Interviewer: The target is nucleoside 2-deoxyribosyltransferase from Candidatus Pacearchaeota: MKQPWIFKMDEKIFIGQAVTGCDFEKIKKESLEIINLLKEKGYHPYCTLCEADSFQSKTKKEKFKHAFNLIDKNDVFLAIVRNENKSEGMLIEIGYSLAKNKRIILMINKNVKNTYLPEMFDETIQFKDSEDLIDKIKELRLKW

The starting design is a 66-residue minibinder: SAERRRKLARLREFVEEFREAKEEGMDPEIIAGRQAFISKMIEILSDEPDPELDEIRDEFEEIQNQ

Where do they meet?

Designer: On a mostly helical target surface, where Phe64, Phe68, Leu91, Ile92, Tyr116 and Met120 lie among charged residues such as Lys61, Glu88 and Glu119. The binder's second helix covers most of it, with its first helix alongside. Every structure and outcome here is computed, with no experimental confirmation. Mutations are always in the binder, and the residues we mention above position 60 are the target's.

Interviewer: Take p.Gly33Tyr with p.Ile44Arg, both in the second helix. What do the old residues touch?

Designer: Gly33 grazes the target's Ile92, Gly95 and Tyr96, and Ile44 rests against Glu119 and Met120. This candidate comes out far behind in the prediction, with no reliable binding position. Tyrosine may be too large for the gap, or arginine too polar for Met120. The start remains our working design.

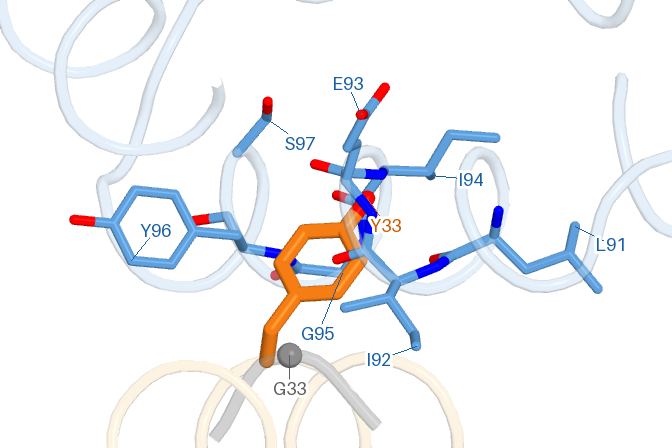
p.Gly33Tyr overlaid on the earlier pose near Ile92, Gly95 and Tyr96, with the old side chain gray, the new one orange and target residues blue. Only one of the repeated predictions is pictured each time, with dashes for its possible hydrogen bonds; the text goes by what most predictions agree on, which may be fewer bonds.

Interviewer: What about p.Glu29Lys with p.Ala36Ser?

Designer: Glu29 lies against Phe68 and Tyr96, and Ala36 against Gly95 and Ala99. The modelled interaction gets much weaker, and the binder's placement becomes uncertain. Reversing a charge near the target's lysines could be responsible, as could putting a hydroxyl into a snug nonpolar contact.

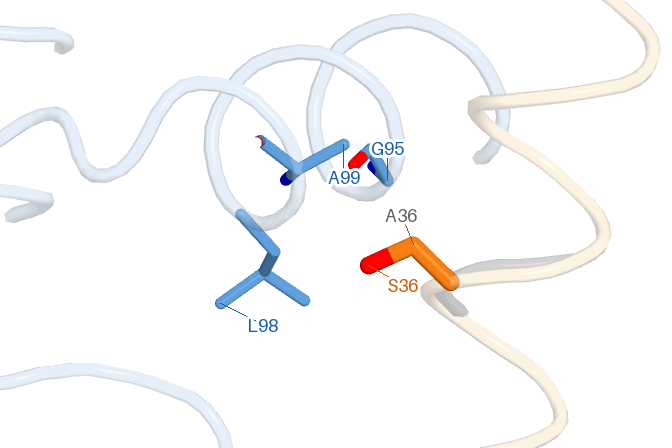
p.Ala36Ser overlaid on the earlier pose, beside Gly95, Leu98 and Ala99.

Interviewer: And p.Phe14Pro with p.Phe37Leu?

Designer: Phe14, in the first helix, touches Leu91 and Tyr116. Phe37 reaches both, plus Ile94, Leu117 and Met120. The pair comes out behind in the prediction. Pro14 makes no lasting contact, and Leu37 keeps only Leu91 and Met120. Leucine probably underfills the patch, while proline may also distort its helix.

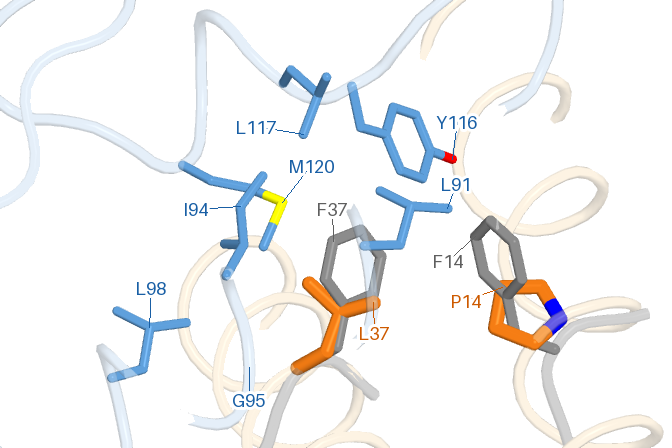
p.Phe37Leu and p.Phe14Pro, with Leu91, Ile94, Tyr116 and Met120.

Interviewer: How does p.Lys40Arg fare?

Designer: Lys40 lies along Leu98 and Met120. With arginine, the modelled interaction is far weaker and no dependable pose emerges. The charge is unchanged, so I suspect shape: lysine's slender chain may fit where a broad guanidinium group cannot.

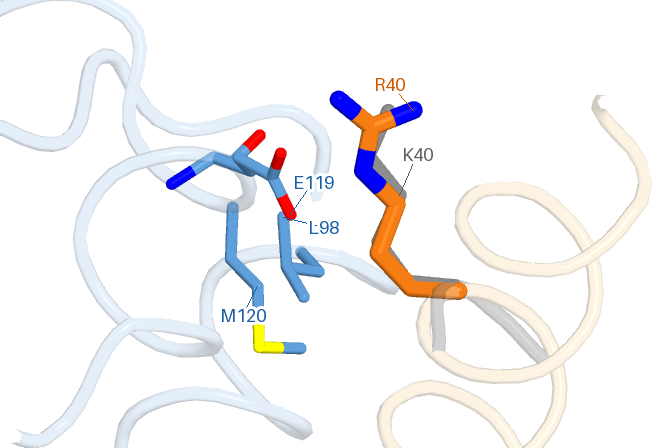
p.Lys40Arg overlaid on the earlier pose, near Leu98, Glu119 and Met120.

Interviewer: What does p.Arg34Phe do?

Designer: Arg34 leans on Ile92 and forms a salt bridge with Glu88. The candidate falls behind in the prediction. Phe34 retains only Ile92, and the binder's Glu3 loses its hydrogen bond to Thr115, although Arg6 gains one to Asn114. A rigid, greasy ring may be a poor neighbour for the acidic Glu88.

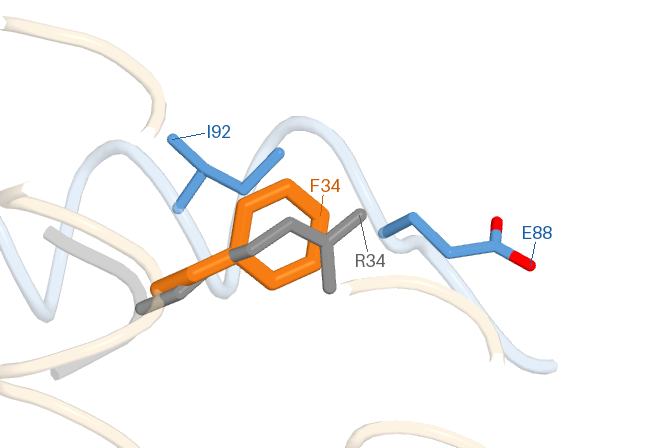
p.Arg34Phe beside Glu88 and Ile92.

Interviewer: Suppose p.Glu29Lys comes with p.Gly33Glu.

Designer: Both positions face Tyr96, with Glu29 also on Phe68 and Gly33 close to Ile92 and Gly95. The modelled interaction weakens sharply, leaving no trustworthy pose. Burying a glutamate there could be costly, but the charge reversal at 29 is also a suspect.

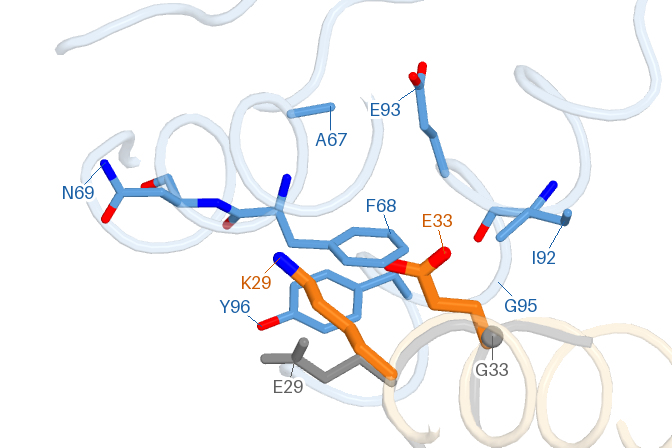
p.Glu29Lys and p.Gly33Glu overlaid on the earlier pose, near Phe68, Ile92 and Tyr96.

Interviewer: What happens with p.Arg10Val and p.Phe14Tyr?

Designer: Both first-helix residues touch Tyr116, and Phe14 also meets Leu91. This candidate comes out ahead in the prediction and becomes the working design. Val10 only brushes Tyr116, while Tyr14 stays on Leu91. An aromatic ring with a polar tip may suit this edge of the patch, but these contacts don't explain the gain or divide the credit.

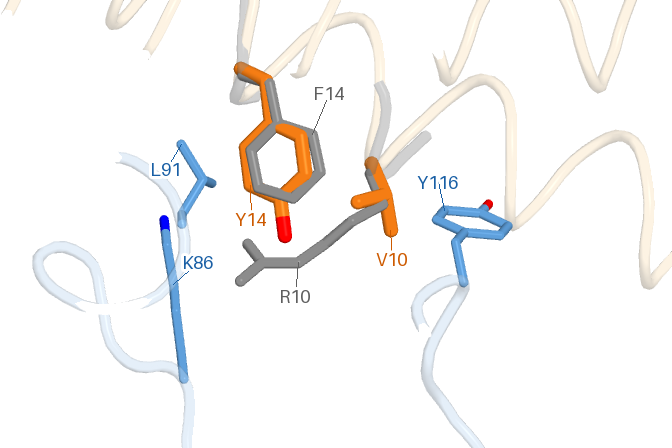
p.Phe14Tyr and p.Arg10Val, with Lys86, Leu91 and Tyr116.

Interviewer: And p.Gly33Ala?

Designer: Gly33 hardly reaches Leu91, Ile92, Gly95 and Tyr96. The modelled interaction gets stronger, so alanine is carried forward. Ala33 now nestles against Ile92 and Tyr96, though Glu29 loses its Tyr96 contact. A methyl group probably fills a small gap, and alanine also favors a helix more than glycine does.

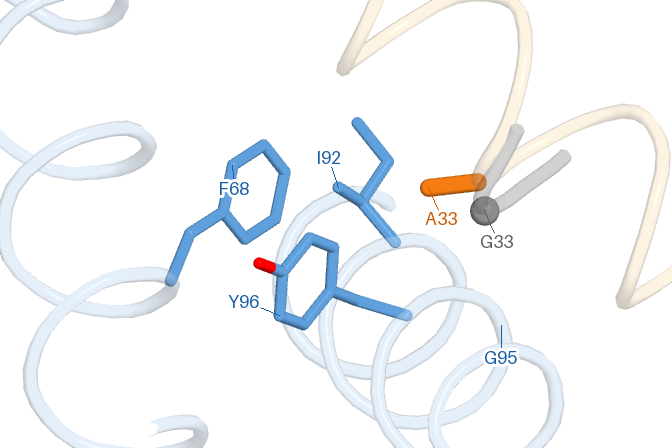
p.Gly33Ala among Phe68, Ile92, Gly95 and Tyr96.

Interviewer: How about p.Glu17Met with p.Phe37Val?

Designer: In the working design, Glu17 of the first helix forms a salt bridge with Lys86, and Phe37 covers Leu91, Ile94, Tyr116 and Met120. The prediction puts this candidate far behind. Met17 touches Glu88 instead, and Val37 reaches only Leu91 and Met120. Losing a charge pair and leaving a hydrophobic hollow could both contribute.

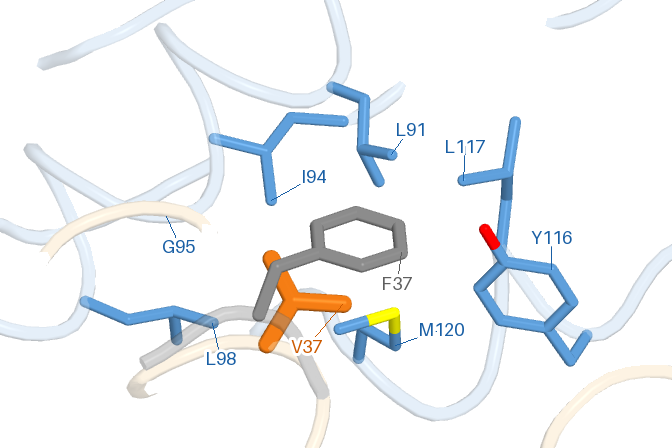
p.Phe37Val facing Leu91, Ile94, Tyr116 and Met120.

Interviewer: Consider p.Tyr14Lys with p.Lys40Asn.

Designer: As now modelled, Tyr14 touches Lys86 and Leu91 and hydrogen-bonds to Tyr116. Lys40 lines Leu98 and Met120. The modelled interaction becomes much weaker, and the binder finds no convincing position. Lys14 might repel the target's Lys86, and asparagine lacks lysine's long nonpolar stem.

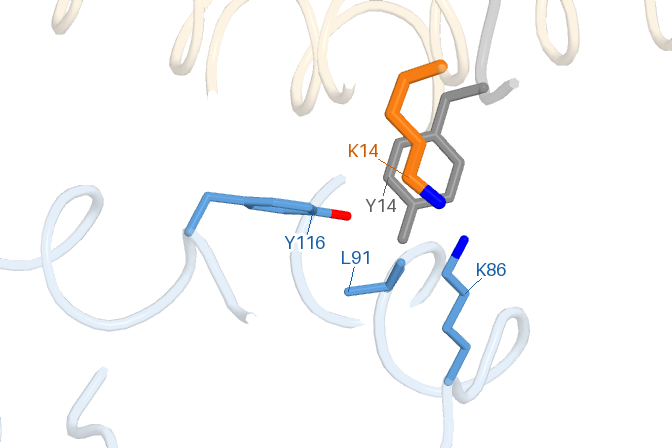
p.Tyr14Lys near Lys86, Leu91 and Tyr116.

Interviewer: And p.Tyr14Asn with p.Arg34Asn?

Designer: These replace the ring against Lys86, Leu91 and Tyr116, and the arginine against Glu88 and Ile92. The candidate comes out about level in the prediction, so the working design stands. Asn14 just skims Lys86 and Leu91, and Asn34 keeps only Ile92. The binder's Glu29 gains Tyr96, and Ile30 gains Lys61 and Ile92, which may compensate. Apparently neither the ring nor that salt bridge is indispensable.

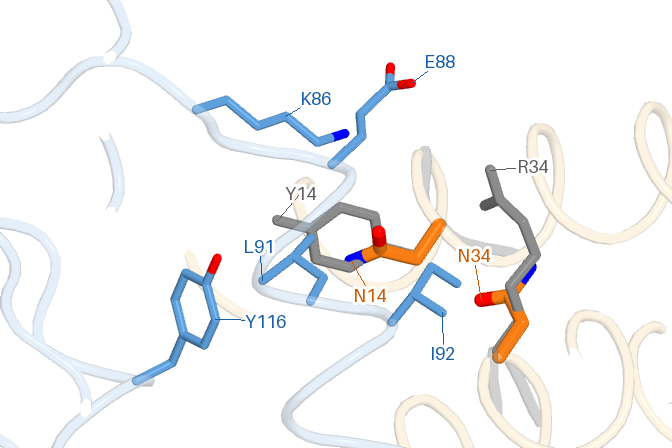
p.Tyr14Asn and p.Arg34Asn, with Lys86, Glu88, Leu91 and Ile92.

Interviewer: What of p.Lys7Tyr with p.Lys40Met?

Designer: Lys7, early in the first helix, touches Tyr116 and pairs with Glu119, while Lys40 sits on Leu98 and Met120. Here the modelled interaction gets far weaker. Yet Tyr7 touches Thr115 and Tyr116 and hydrogen-bonds to the Thr115 backbone, and Met40 keeps lysine's contacts. Removing positive charges near the acidic Glu119 may be the cost.

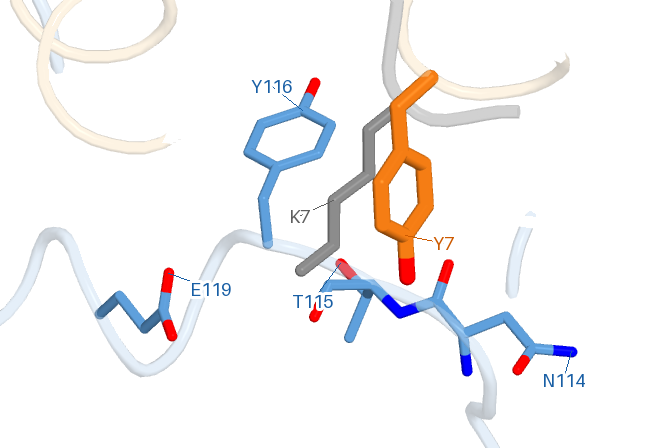
p.Lys7Tyr beside Thr115, Tyr116 and Glu119.

Interviewer: What does p.Glu23Arg change?

Designer: Glu23, in the first helix, has no persistent contact with the target. The modelled interaction is essentially unchanged, and the mutation isn't kept. Arg23 makes no lasting contact either, so its charge is probably too distant to matter.

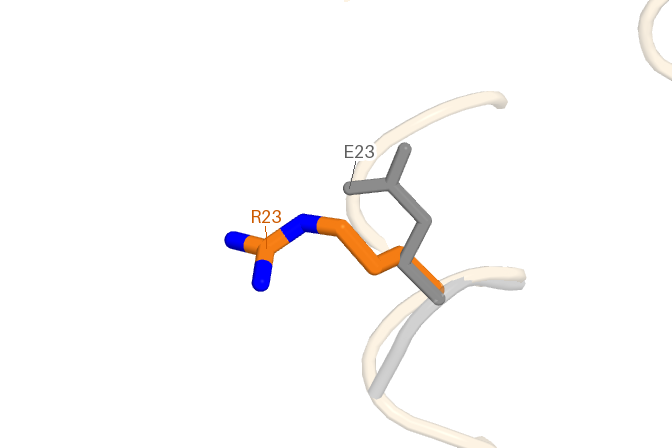
p.Glu23Arg, with no target residue close enough to be drawn.

Interviewer: And p.Arg5Ala with p.Val10Arg?

Designer: Arg5, in the first helix, has no regular target partner, and Val10 touches Tyr116. The candidate comes out ahead in the prediction, and both mutations enter the working design. Ala5 stays clear of the target, while the restored Arg10 lies against Lys86. The binder's Met41 gains Met120, and Lys7 loses its salt bridge to Glu119. The contacts give no clear reason, though the return of arginine hints that tyrosine drove the earlier gain at positions 10 and 14.

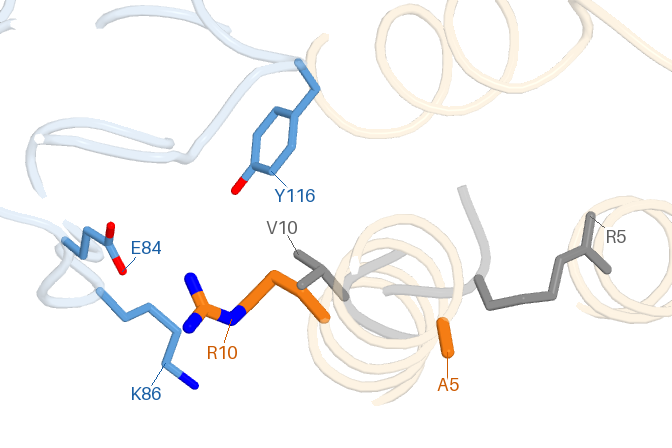
p.Val10Arg and p.Arg5Ala, with Glu84, Lys86 and Tyr116.

Interviewer: How do p.Arg34Tyr and p.Lys40Leu fare together?

Designer: Arg34 holds Glu88 and Ile92, and Lys40 holds Leu98 and Met120. This pair lands far behind in the prediction. Tyr34 hydrogen-bonds to Glu88 and touches Leu91 and Ile92, and Leu40 keeps lysine's partners. However, the binder's Glu29 loses a salt bridge to Lys65, and its Glu3 and Glu17 sit near target glutamates. Removing positive charge may leave the binder too acidic here.

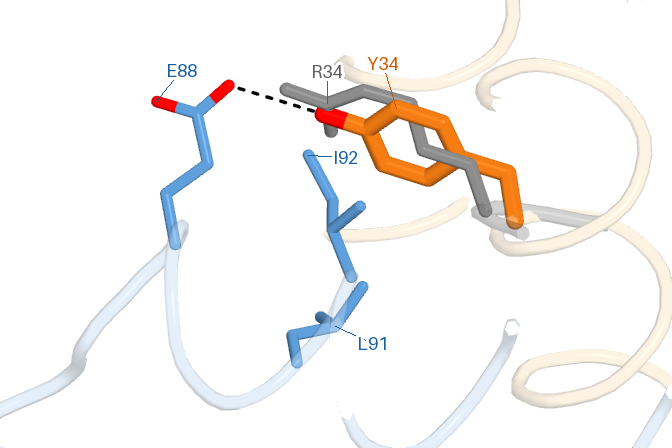
p.Arg34Tyr with Glu88, Leu91 and Ile92.

Interviewer: What about p.Glu17Arg with p.Ala36His?

Designer: Glu17 pairs with Lys86, and Ala36 sits tight against Gly95 and Ala99. The modelled interaction is much weaker, with no credible pose. Arginine would face a like charge, and histidine may be too bulky where the helices approach so closely.

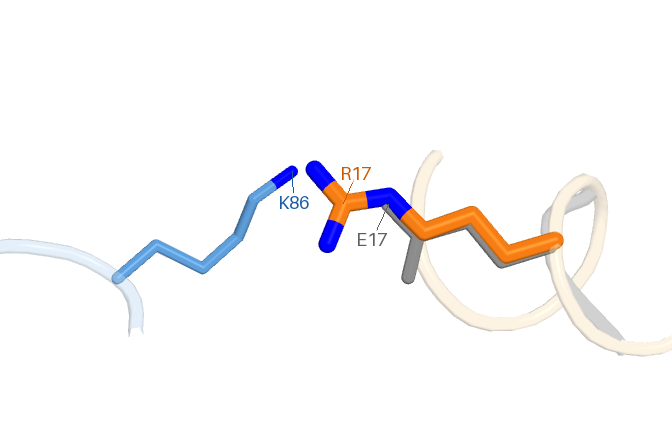
p.Glu17Arg overlaid on the earlier pose, beside Lys86.

Interviewer: And p.Tyr14Trp with p.Phe37Gln?

Designer: Tyr14 touches Lys86 and Leu91 and bonds to Tyr116. Phe37 spans the patch from Leu91 to Met120. In the prediction this candidate drops far behind, and its placement is unresolved. A polar amide probably suits that hydrophobic centre poorly, although tryptophan could also crowd the edge.

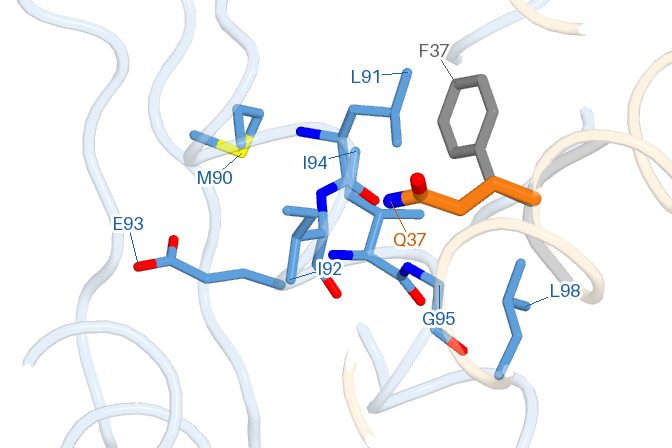
p.Phe37Gln overlaid on the earlier pose, near Leu91, Ile94 and Leu98.

Interviewer: What does p.Ile44Lys do by itself?

Designer: Ile44 rests on Glu119 and Met120. The modelled interaction gets far weaker. Lys44 still touches Glu119, but forms no salt bridge and loses Met120. Nonpolar contact with the methionine seems to matter more than offering the glutamate an opposite charge.

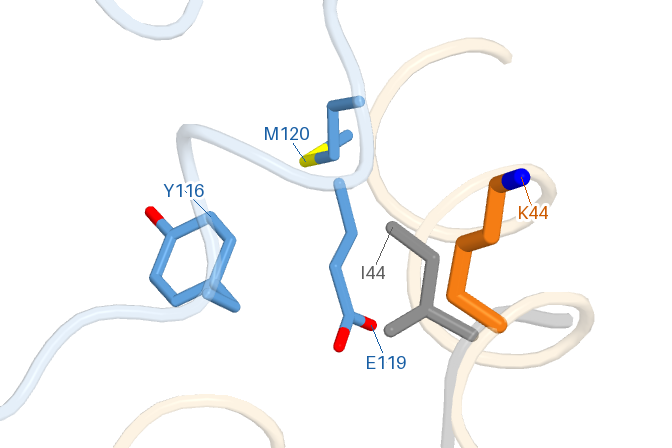
p.Ile44Lys with Tyr116, Glu119 and Met120.

Interviewer: And p.Glu17Gln with p.Glu29Asp?

Designer: Glu17 forms a salt bridge with Lys86, while Glu29 forms one with Lys65 and touches Phe68. The candidate comes out far behind in the prediction. Asp29 keeps both partners, but Gln17 has no stable contact, and the binder's Arg10 sits near the like-charged Lys86. That points toward the lost charge at 17, without clearing the shorter aspartate.

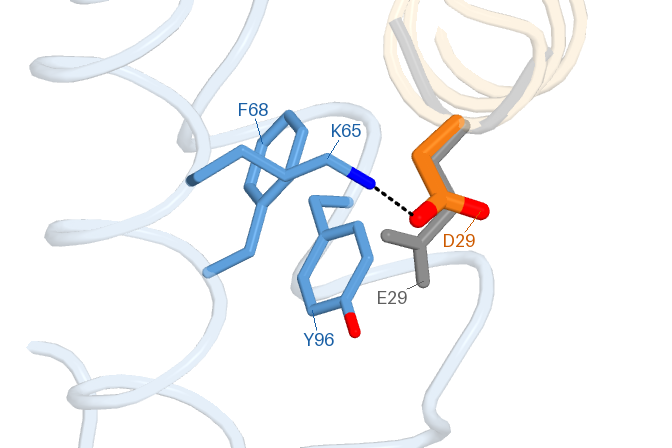
p.Glu29Asp beside Lys65, Phe68 and Tyr96.

Interviewer: Which design is best overall?

Designer: The one carrying p.Arg5Ala, p.Phe14Tyr and p.Gly33Ala, with position 10 back at arginine. It comes out far ahead of the start in the prediction, and its interface is modelled with confidence.

Its sequence is: SAERARKLARLREYVEEFREAKEEGMDPEIIAARQAFISKMIEILSDEPDPELDEIRDEFEEIQNQ

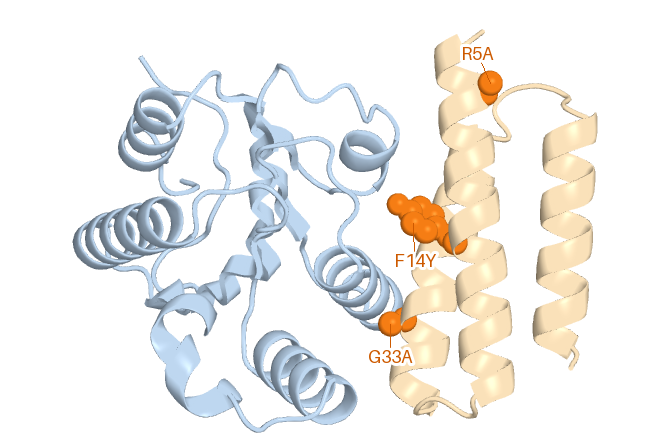
The final complex, with the target pale blue, the binder pale orange and side chains that differ from the start as orange spheres.

Interviewer: So what does this target want from a binder?

Designer: The predictions favor a closely fitted second helix. That means phenylalanine at 37 over the target's Leu91, Ile94, Tyr116, Leu117 and Met120, and small alanines at 33 and 36 against the helix bearing Gly95. They favor isoleucine at 44 and specifically lysine at 40, both on Met120. Ile30 and Met41 add nonpolar contact, though neither is varied.

Around the rim, the favored design has Glu13 and Glu17 facing the target's Lys86, and Asp27 and Glu29 facing its Lys61 and Lys65 region. Tyr14 and Arg34 suit the edge, although asparagines at both are tolerated together.

The clearest things to avoid, from single mutations, are arginine at 40, lysine at 44 and phenylalanine at 34. Paired mutations also argue, less directly, against anything larger than alanine at 33 or 36, a smaller or polar residue at 37, and losing the negative charge at 17 or 29.